Sequence changes at the interface of an antibody Fv and a DUF721 domain-containing protein

The target is a DUF721 domain-containing protein from a Planctomycetota bacterium, and the binder is an antibody Fv with a heavy chain (HC) and a light chain (LC), each numbered sequentially from its first residue.

Target sequence: MAEHRKRSPHDADSIGDILDSWLAKVERETMGPTQRVAAAWQGVIRENERFKKTRVAAFRSGVAVIEVASPPLCAELAQFQRTRLLERLKEFMEGDPVVRDLRFRLGAF

Starting design: VH: EVQLVESGGGLVQPGGSLRLSCAASGFTVDLYTMSWVRQAPGKGPEWVANIDSIFDSIHYVDSVKGRFTISRDNAKNSLYLQMNSLRAEDTAVYYCARISAKRRTLKYWGQGTLVTVSS VL: DIQMTQSPSSLSASVGDRVTVTCRASEFISYNLNWYQQKPGKAPKVLIYATSNLQSGVPSRFSGSGSGTDFTLTISSLQPEDFATYYCQQYSYKSSTFGQGTKLEIK

In silico complex, binder last:
Amino acid sequence: MAEHRKRSPHDADSIGDILDSWLAKVERETMGPTQRVAAAWQGVIRENERFKKTRVAAFRSGVAVIEVASPPLCAELAQFQRTRLLERLKEFMEGDPVVRDLRFRLGAF
Amino acid sequence: EVQLVESGGGLVQPGGSLRLSCAASGFTVDLYTMSWVRQAPGKGPEWVANIDSIFDSIHYVDSVKGRFTISRDNAKNSLYLQMNSLRAEDTAVYYCARISAKRRTLKYWGQGTLVTVSS
Amino acid sequence: DIQMTQSPSSLSASVGDRVTVTCRASEFISYNLNWYQQKPGKAPKVLIYATSNLQSGVPSRFSGSGSGTDFTLTISSLQPEDFATYYCQQYSYKSSTFGQGTKLEIK
Repeated sequence: MAEHRKRSPHDADSIGDILDSWLAKVERETMGPTQRVAAAWQGVIRENERFKKTRVAAFRSGVAVIEVASPPLCAELAQFQRTRLLERLKEFMEGDPVVRDLRFRLGAF
Repeated sequence: EVQLVESGGGLVQPGGSLRLSCAASGFTVDLYTMSWVRQAPGKGPEWVANIDSIFDSIHYVDSVKGRFTISRDNAKNSLYLQMNSLRAEDTAVYYCARISAKRRTLKYWGQGTLVTVSS
Repeated sequence: DIQMTQSPSSLSASVGDRVTVTCRASEFISYNLNWYQQKPGKAPKVLIYATSNLQSGVPSRFSGSGSGTDFTLTISSLQPEDFATYYCQQYSYKSSTFGQGTKLEIK
């Protein structure tokens, strides 16, 4: 069980915990800014099933665009959770890259 | 500068109640995961409770469930711990802390407030 | 809950010594372990997060290693300001527990 969890590098929940301390430096050094924001977003949402149908669609000029599959969730995030989620994403980014805003839009996936 | 200042500690009898306060400055409490941690004399720290607004999540260590209530007041930028049905084993210095969500570390701590539960 | 056991409970050492403190979890915690330093009358201070990453401002003489259930904090050359109590902390999304501490004293 413990060995199996460690051997599943594509499991977002398990990978997020294992990789934060050991691989995060290497990945940040080899990933572009949008990929780093996407990895951070997975850290932000990993504990909440409501958010599993979300993804980073773009990162441009400090603005991260999150696509959301559910229209009610998209509205909730944009209207009530944006500032909290932005601050949480900044915690995971630790300034690299700098993210100044979050935008939400519907996406099919 | 992030600062956390606890208050409300004191001497209380077993079965009594006490309310701890934590005034935060340099950040907005609503945007972060906040915690109470206690340390009994001669012992290691013990996590007591967390509160996080994003997921409307509140968690307690088992030994305090049903007796302690964590809350926040965003207008006062403050965190609270209501402690009821106090027991001798609740005697400790109580710290307010802000958790780093990524690192799961308690990076910012207050100075602590002493709670003594004794006859 | 996950029990964290530190060894030794205390040790005496001299400035310049290499010091090792261990921490054992009662079940597998992967790399989810942090180390703290606490001086008398002060709150604990983060040294190391996620087993081996130094917190900003922590001297490079501190290092951490391990995985799974067995973890080690090492101070490669002890300095006068390093005499303190050291705690490990495991974390999971459900809970967090600290070890009982290791007190490092001047010989």

The structures, and every effect on binding reported here, were computed by a structure prediction model from its scoring of the interface; nothing was measured.

In the first variant, two neighbors in CDR-H2 of the starting design were replaced: HC isoleucine 54 to leucine and HC phenylalanine 55 to methionine. Ile54 had lain against target Arg84, Leu85 and Arg88, and Phe55 against target Phe51. Computed binding went down sharply, and the starting design was kept. The model gave no reliable placement for the variant, so its contacts cannot be compared. Both changes swap one hydrophobic side chain for another, and polarity alone does not explain the size of the loss.

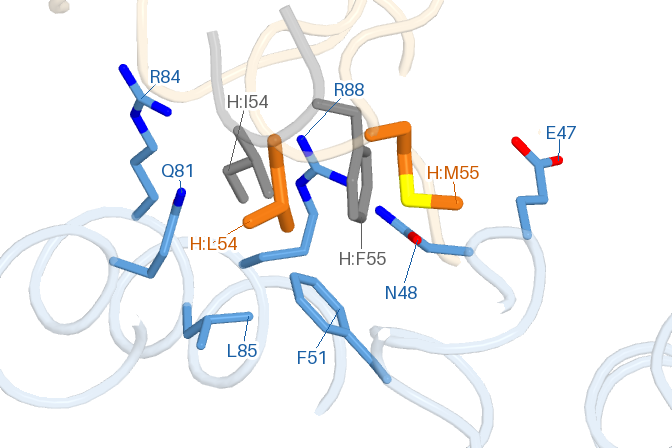
HC isoleucine 54 to leucine and HC phenylalanine 55 to methionine, with target Phe51, Arg84, Leu85 and Arg88 among the residues drawn; old side chains are gray, new ones orange and target residues blue. Throughout, dashed lines are the polar contacts of just the one model drawn; only those that persist from model to model count as bonds in the text.

The next variant paired HC serine 53 to threonine, in CDR-H2, with LC tyrosine 93 to serine, in CDR-L3. Ser53 had hydrogen-bonded to target Arg84, and Tyr93 had rested on target Glu47. Computed binding stayed about level, and neither change was kept. The pose shifted, Thr53 made only marginal contact with Arg84, and LC Ser93 had no steady contact. Perhaps neither original contact carried much of the predicted binding.

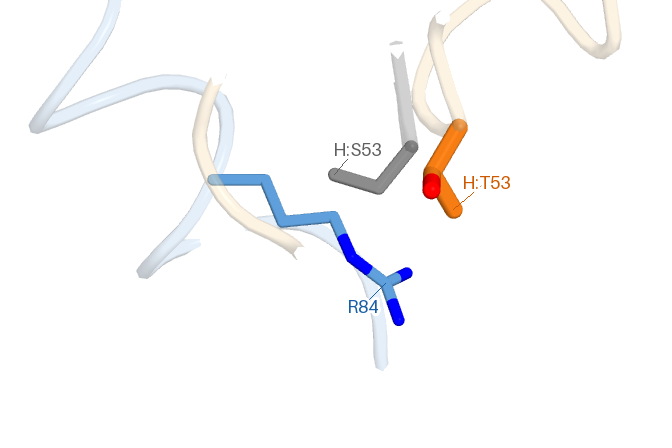
HC serine 53 to threonine, with target Arg84.

Three changes were then made together: HC aspartate 30 to serine in CDR-H1, LC asparagine 53 to aspartate in CDR-L2, and LC tyrosine 93 to aspartate in CDR-L3. Asp30 had formed a salt bridge with target Arg84, Asn53 had no steady target contact, and Tyr93 had rested on target Glu47. The variant was predicted to weaken binding severely, and the best design so far did not change. No trustworthy pose emerged. Serine has no charge to pair with Arg84, which may account for part of the loss, but the three effects cannot be separated.

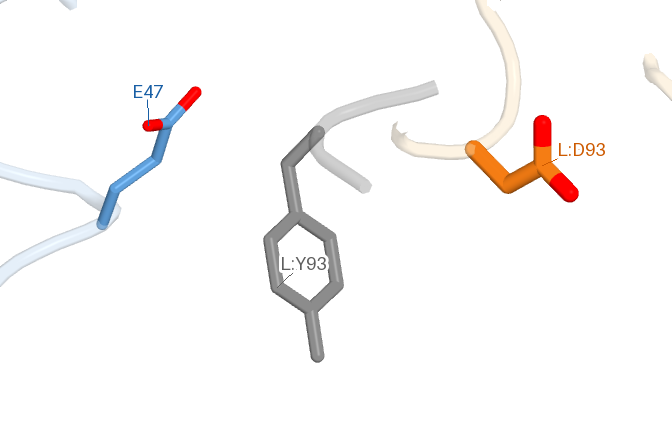
LC tyrosine 93 to aspartate, the variant laid onto the earlier design's pose, with target Glu47.

Another variant combined HC aspartate 30 to serine with LC asparagine 53 to serine. As before, Asp30 was the salt-bridge partner of target Arg84, while LC Asn53 had no steady contact. A large drop in computed binding followed, and the changes were discarded. The new contacts could not be read with any confidence. Losing the negative charge opposite Arg84 is the likelier cause, since LC position 53 had little at stake, though the pair was not tested apart.

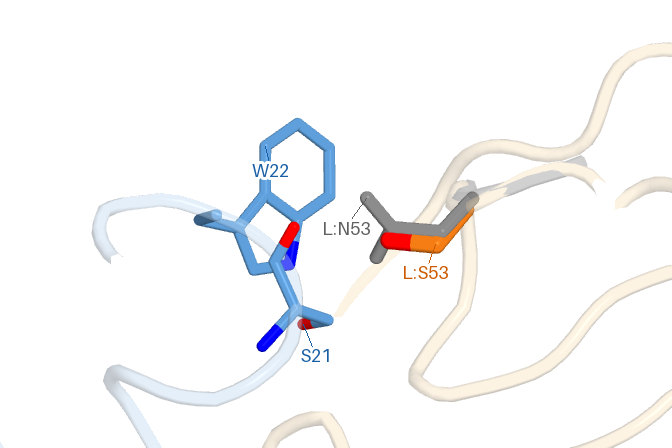
LC asparagine 53 to serine, the variant laid onto the earlier design's pose, with target Ser21 and Trp22.

A triple variant changed HC tyrosine 32 to glycine in CDR-H1, HC lysine 102 to glycine in CDR-H3 and LC phenylalanine 28 to arginine in CDR-L1. Tyr32 had sat against target Glu91. Lys102 had formed a salt bridge with target Glu94, and its side chain had hydrogen-bonded to the backbone of target Phe92. LC Phe28 had only grazed target Arg5 and Lys6. Computed binding fell steeply, and nothing was carried forward. The pose was too uncertain to interpret, but glycine has no side chain with which to replace the contacts of Tyr32 or Lys102.

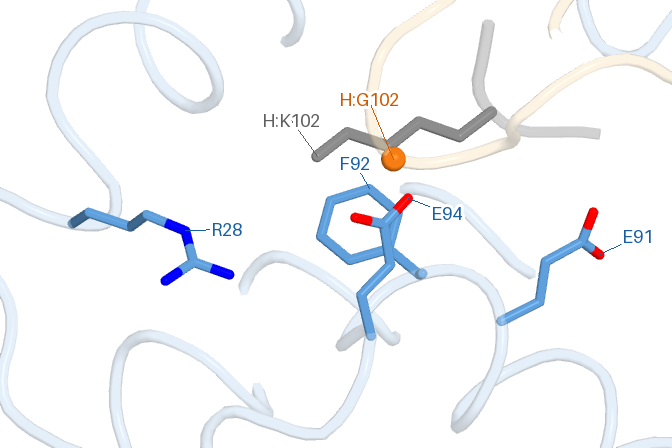
HC lysine 102 to glycine, with target Arg28, Glu91, Phe92 and Glu94.

HC leucine 31 to histidine, in CDR-H1, was combined with HC arginine 103 to lysine, in CDR-H3. Leu31 had packed against target Thr83, Arg84 and Glu87, and Arg103 had formed a salt bridge with target Glu94. This variant was predicted to weaken binding, and the starting design remained the best. His31 kept all three of leucine's neighbors in a shifted pose, whereas Lys103 hardly reached Glu94. The lost salt bridge is therefore the more visible explanation, although lysine has the same charge as arginine.

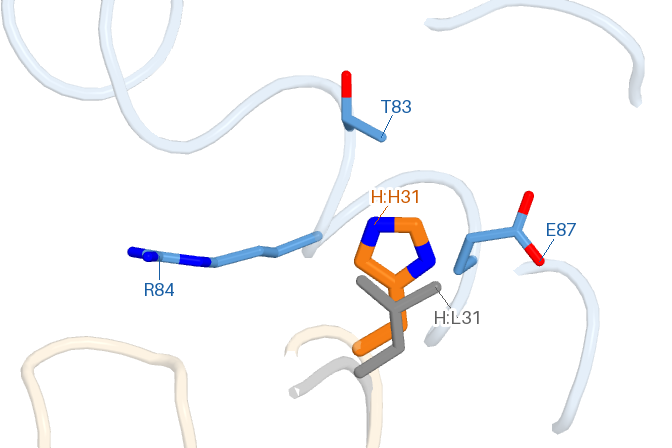
HC leucine 31 to histidine, with target Thr83, Arg84 and Glu87.

Three HC positions changed in the following variant: leucine 31 to asparagine, isoleucine 54 to leucine and serine 100 to asparagine, the last in CDR-H3. Leu31 had covered target Thr83, Arg84 and Glu87, Ile54 had covered target Arg84, Leu85 and Arg88, and Ser100 had no steady contact. Computed binding went up, and all three changes were carried forward. In the shifted pose, Asn31 packed against Glu87 and its backbone hydrogen-bonded to Arg88. Leu54 now met Phe51 as well as Leu85 and Arg88, while Asn100 only brushed Glu91. A polar residue may suit position 31, which faces charged side chains, but the gain belongs to the trio.

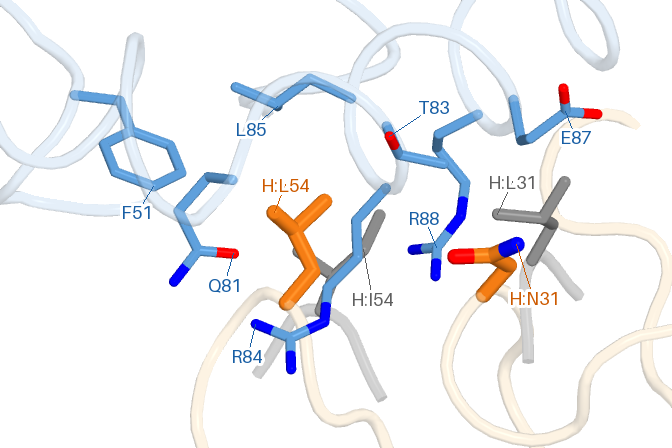
HC isoleucine 54 to leucine and HC leucine 31 to asparagine, with target Phe51, Thr83, Arg84, Leu85, Glu87 and Arg88 among the residues drawn.

From this new best design, HC leucine 54 to tyrosine, HC aspartate 56 to threonine and LC phenylalanine 28 to valine were tried together. Leu54 had packed on target Phe51, Leu85 and Arg88, Asp56 had lightly touched target Arg50, and LC Phe28 had rested on target Glu3. Binding was predicted to weaken greatly, so the changes were dropped. No dependable pose was available. Tyrosine is larger and more polar than leucine and may not fit the same space, but the other two changes could also have contributed.

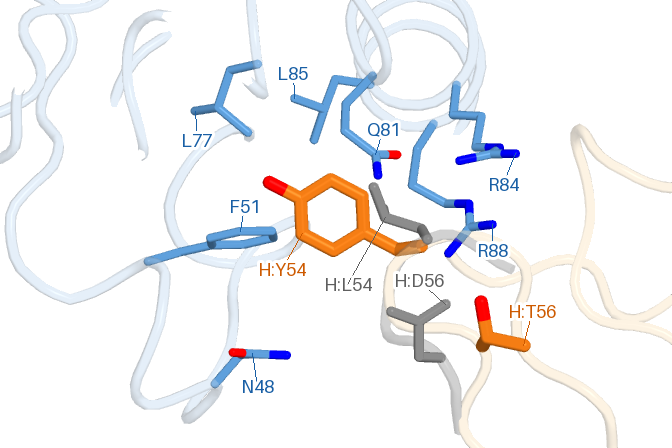
HC leucine 54 to tyrosine and HC aspartate 56 to threonine, the variant laid onto the earlier design's pose, with target Phe51, Arg84, Leu85 and Arg88 among the residues drawn.

HC threonine 33 to isoleucine, in CDR-H1, was joined by LC isoleucine 29 to asparagine, in CDR-L1. Thr33 had made slight contact with target Arg88, and LC Ile29 had none that was steady. The pair was predicted to strengthen binding and became part of the best design so far. Ile33 packed on Arg88, LC Asn29 still lacked a steady contact, and LC Tyr93 settled on target Glu47 as the pose moved. The larger hydrophobic side chain at 33 probably covers the carbon chain of Arg88 better.

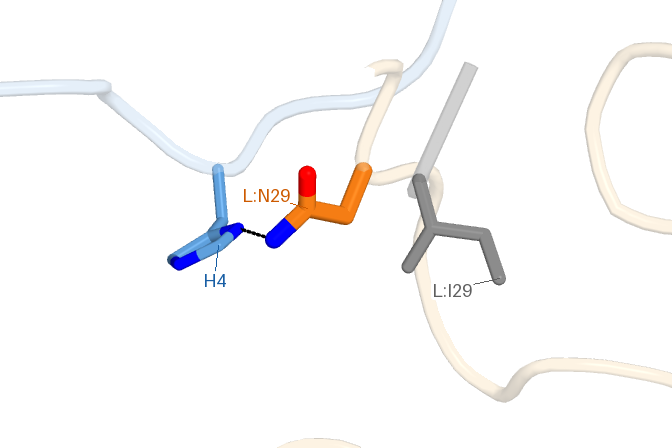
LC isoleucine 29 to asparagine, the old binder laid onto the new pose, with target His4.

The next pair was HC serine 53 to glycine and LC tyrosine 93 to phenylalanine. Ser53 had packed on target Arg84, while the Tyr93 side chain had packed on target Glu47 and hydrogen-bonded to its backbone. Computed binding was essentially unchanged, and the earlier residues stayed. Gly53 hydrogen-bonded to Arg84 through its backbone, but LC Phe93 lost its steady contact. Leu54 also came away from Arg88, and Phe55 from target Asn48. The new hydrogen bond may have offset some of these losses.

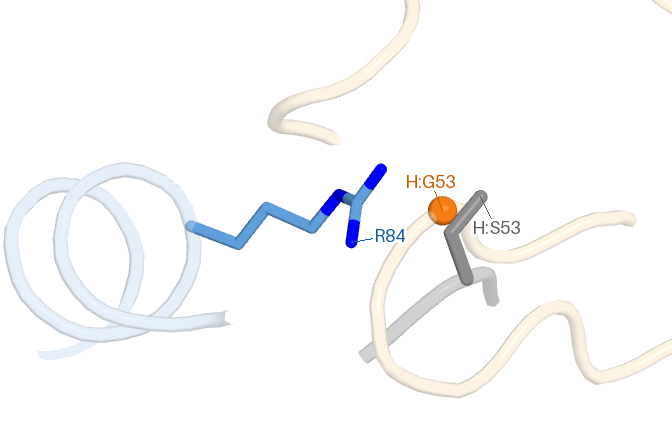
HC serine 53 to glycine, with target Arg84.

Two LC changes were tested together: serine 30 to aspartate in CDR-L1 and serine 92 to leucine in CDR-L3. Ser30 had barely met target Arg7, and Ser92 had no steady contact. The model saw no real difference in binding, and the changes were not adopted. Neither new residue made a steady contact, even though Asp30 carries a charge opposite to that of Arg7. Both positions appear to lie at the margin of the interface.

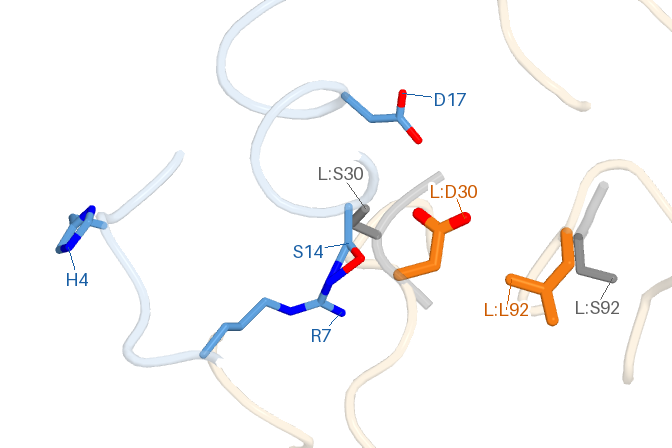
LC serine 30 to aspartate and LC serine 92 to leucine, with target His4, Arg7, Ser14 and Asp17.

HC phenylalanine 55 to methionine was then combined with LC serine 92 to asparagine. Phe55 had packed on target Asn48 and Phe51, and LC Ser92 had touched nothing steadily. Computed binding rose, and both changes were kept. Met55 held the same two neighbors, and LC Asn92 remained without a steady contact. Around them, Leu54 gained packing on Phe51 and a backbone hydrogen bond to target Arg50, while LC Tyr93 moved from target Glu47 to Arg46. Methionine's flexible, hydrophobic side chain may have allowed this adjustment. Leucine 54 and methionine 55, which had done badly together in the starting design, now coexisted in the best one, so their effect depends on the surrounding sequence.

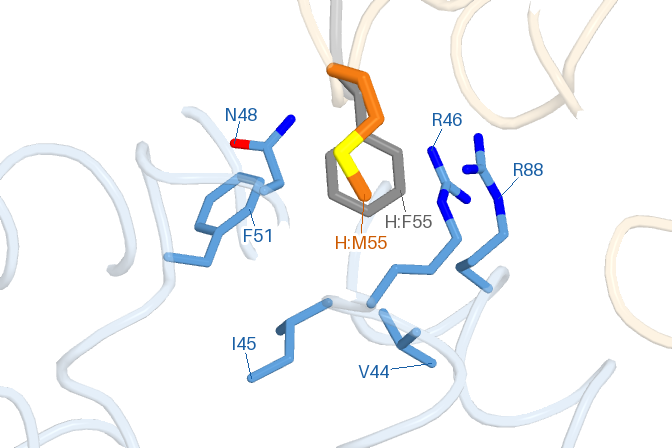
HC phenylalanine 55 to methionine, with target Asn48, Phe51 and Arg88 among the residues drawn.

HC serine 53 to aspartate accompanied HC lysine 102 to isoleucine. Ser53 had packed on target Arg84. Lys102 had packed on target Phe92 and Glu94, with a salt bridge to Glu94 and a side-chain hydrogen bond to the backbone of Phe92. Binding was predicted to weaken drastically, and the design reverted to Ser53 and Lys102. The interface could not be placed reliably. Isoleucine cannot form the polar contacts of Lys102, a plausible cause, but any effect of Asp53 is hidden within the pair.

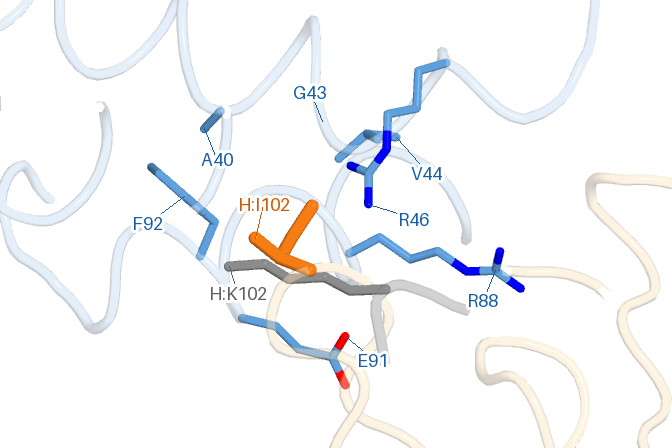
HC lysine 102 to isoleucine, with target Glu91 and Phe92 among the residues drawn.

HC aspartate 30 to glutamate was tried with HC arginine 103 to leucine. Asp30 had bridged to target Arg84, and Arg103 to target Glu94. Computed binding dropped heavily, and both changes were rejected. Glu30 kept the salt bridge and also packed on Arg84, but Leu103 scarcely touched Glu94. Leu54 lost its backbone hydrogen bond to target Arg50 as the pose shifted. The missing charge at 103 fits the loss best, although a cost from the longer acid at 30 cannot be excluded.

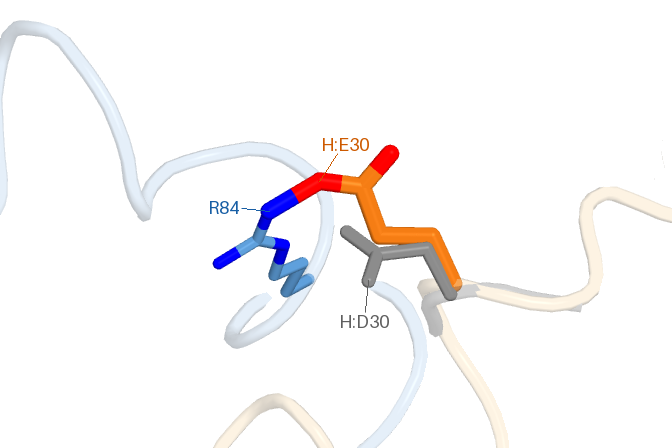
HC aspartate 30 to glutamate, the old binder laid onto the new pose, with target Arg84.

HC isoleucine 33 to tryptophan was paired with LC tyrosine 31 to valine, in CDR-L1. Ile33 had packed on target Arg88, and LC Tyr31 had no steady contact. The variant was predicted to weaken binding by a wide margin, and the best design so far stood. Trp33 barely met Arg88, and LC Val31 made no steady contact. Elsewhere, Leu54 lost its backbone hydrogen bond to target Arg50, Met55 its packing on Phe51, and LC Tyr93 its hold on Arg46. Tryptophan's bulk may have displaced the loops around it.

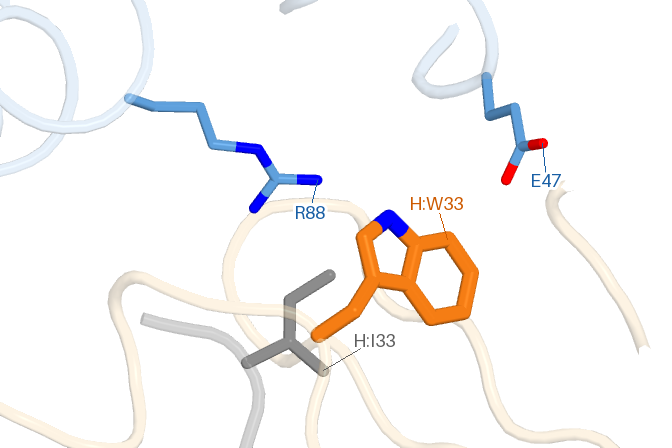
HC isoleucine 33 to tryptophan, with target Glu47 and Arg88.

HC leucine 54 to serine was combined with LC asparagine 32 to leucine, in CDR-L1. Leu54 had packed on target Phe51, Arg84, Leu85 and Arg88, with a backbone hydrogen bond to Arg50, whereas LC Asn32 had no steady contact. Computed binding collapsed, and the pair was left out. The pose was not dependable enough to show new contacts. Serine is small and polar, so it probably cannot fill leucine's place, though the LC change was not tested separately.

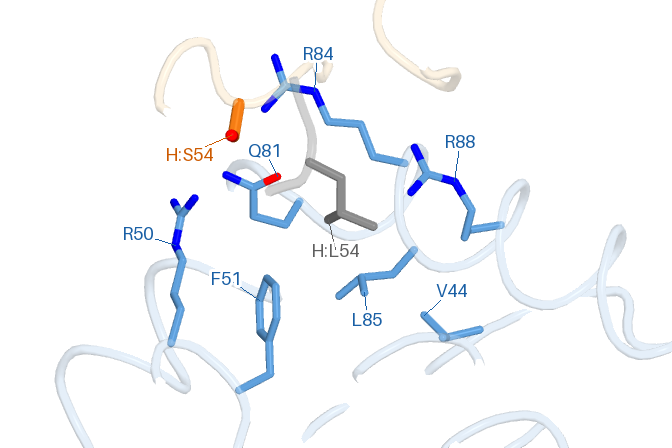
HC leucine 54 to serine, the variant laid onto the earlier design's pose, with target Arg50, Phe51, Arg84, Leu85 and Arg88 among the residues drawn.

HC lysine 102 to isoleucine was also tried with LC tyrosine 93 to glutamate. Lys102 still had its salt bridge to target Glu94 and its bond to the Phe92 backbone, and LC Tyr93 packed on target Arg46. Binding was again predicted to weaken by a large amount, and neither change was retained. With no settled pose, the contacts offer no direct explanation. The loss of lysine's charge beside Glu94 is a reasonable inference, but the contribution of LC Glu93 is unknown.

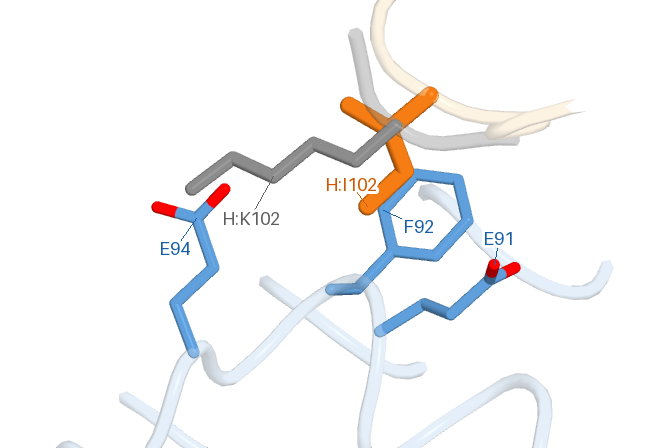
HC lysine 102 to isoleucine, the variant laid onto the earlier design's pose, with target Glu91, Phe92 and Glu94.

The best design overall was the one that gained HC Met55 and LC Asn92. It also carried HC Asn31, Ile33, Leu54 and Asn100 and LC Asn29, and its computed binding was far stronger than that of the starting design.

Final design: VH: EVQLVESGGGLVQPGGSLRLSCAASGFTVDNYIMSWVRQAPGKGPEWVANIDSLMDSIHYVDSVKGRFTISRDNAKNSLYLQMNSLRAEDTAVYYCARINAKRRTLKYWGQGTLVTVSS VL: DIQMTQSPSSLSASVGDRVTVTCRASEFNSYNLNWYQQKPGKAPKVLIYATSNLQSGVPSRFSGSGSGTDFTLTISSLQPEDFATYYCQQYNYKSSTFGQGTKLEIK

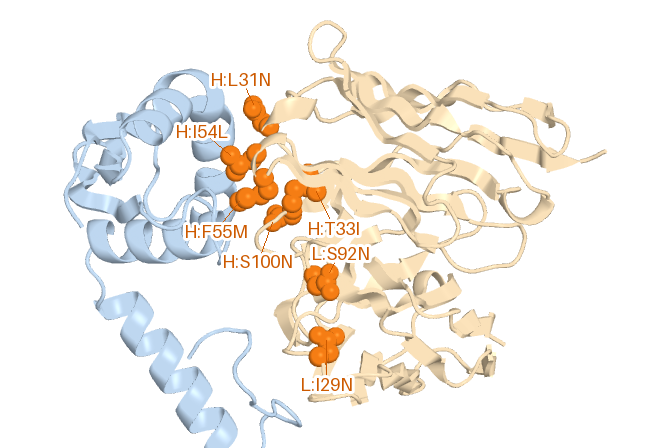
The whole final complex, with the target in pale blue, the binder in pale orange and the side chains that differ from the start as orange spheres.

The predictions favor a binder whose heavy chain does most of the work and matches the target's alternating charges. Target Arg84 and Arg88 call for acids, supplied by HC Asp30 and Asp52. Both variants with serine at 30 lost heavily, glutamate was never tested alone, and Asp52 was never varied. Target Glu94 calls for basic residues at HC 102 and 103. Every variant that replaced either one did worse, always alongside other changes, and even lysine at 103 lost arginine's salt bridge.

Between these charged contacts, the predictions favor medium-sized hydrophobic side chains: isoleucine at HC 33, leucine at 54 and methionine at 55, against Phe51, Leu85 and the carbon chain of Arg88. Tryptophan at 33 and tyrosine or serine at 54 appeared only in variants that fell sharply. Asparagine at 31 is compatible with the best design, but its own effect was not isolated. HC position 53 tolerated threonine and glycine in variants that stayed level, while aspartate there remains unresolved.

The light chain has a smaller role, mainly through Tyr93. Serine or phenylalanine there came with little change, whereas both acidic replacements came in variants that failed for possibly separate reasons. The safest course the predictions support is to preserve the heavy chain's charge pairs, keep its hydrophobic residues moderate in size, and judge each change in the sequence where it will be used.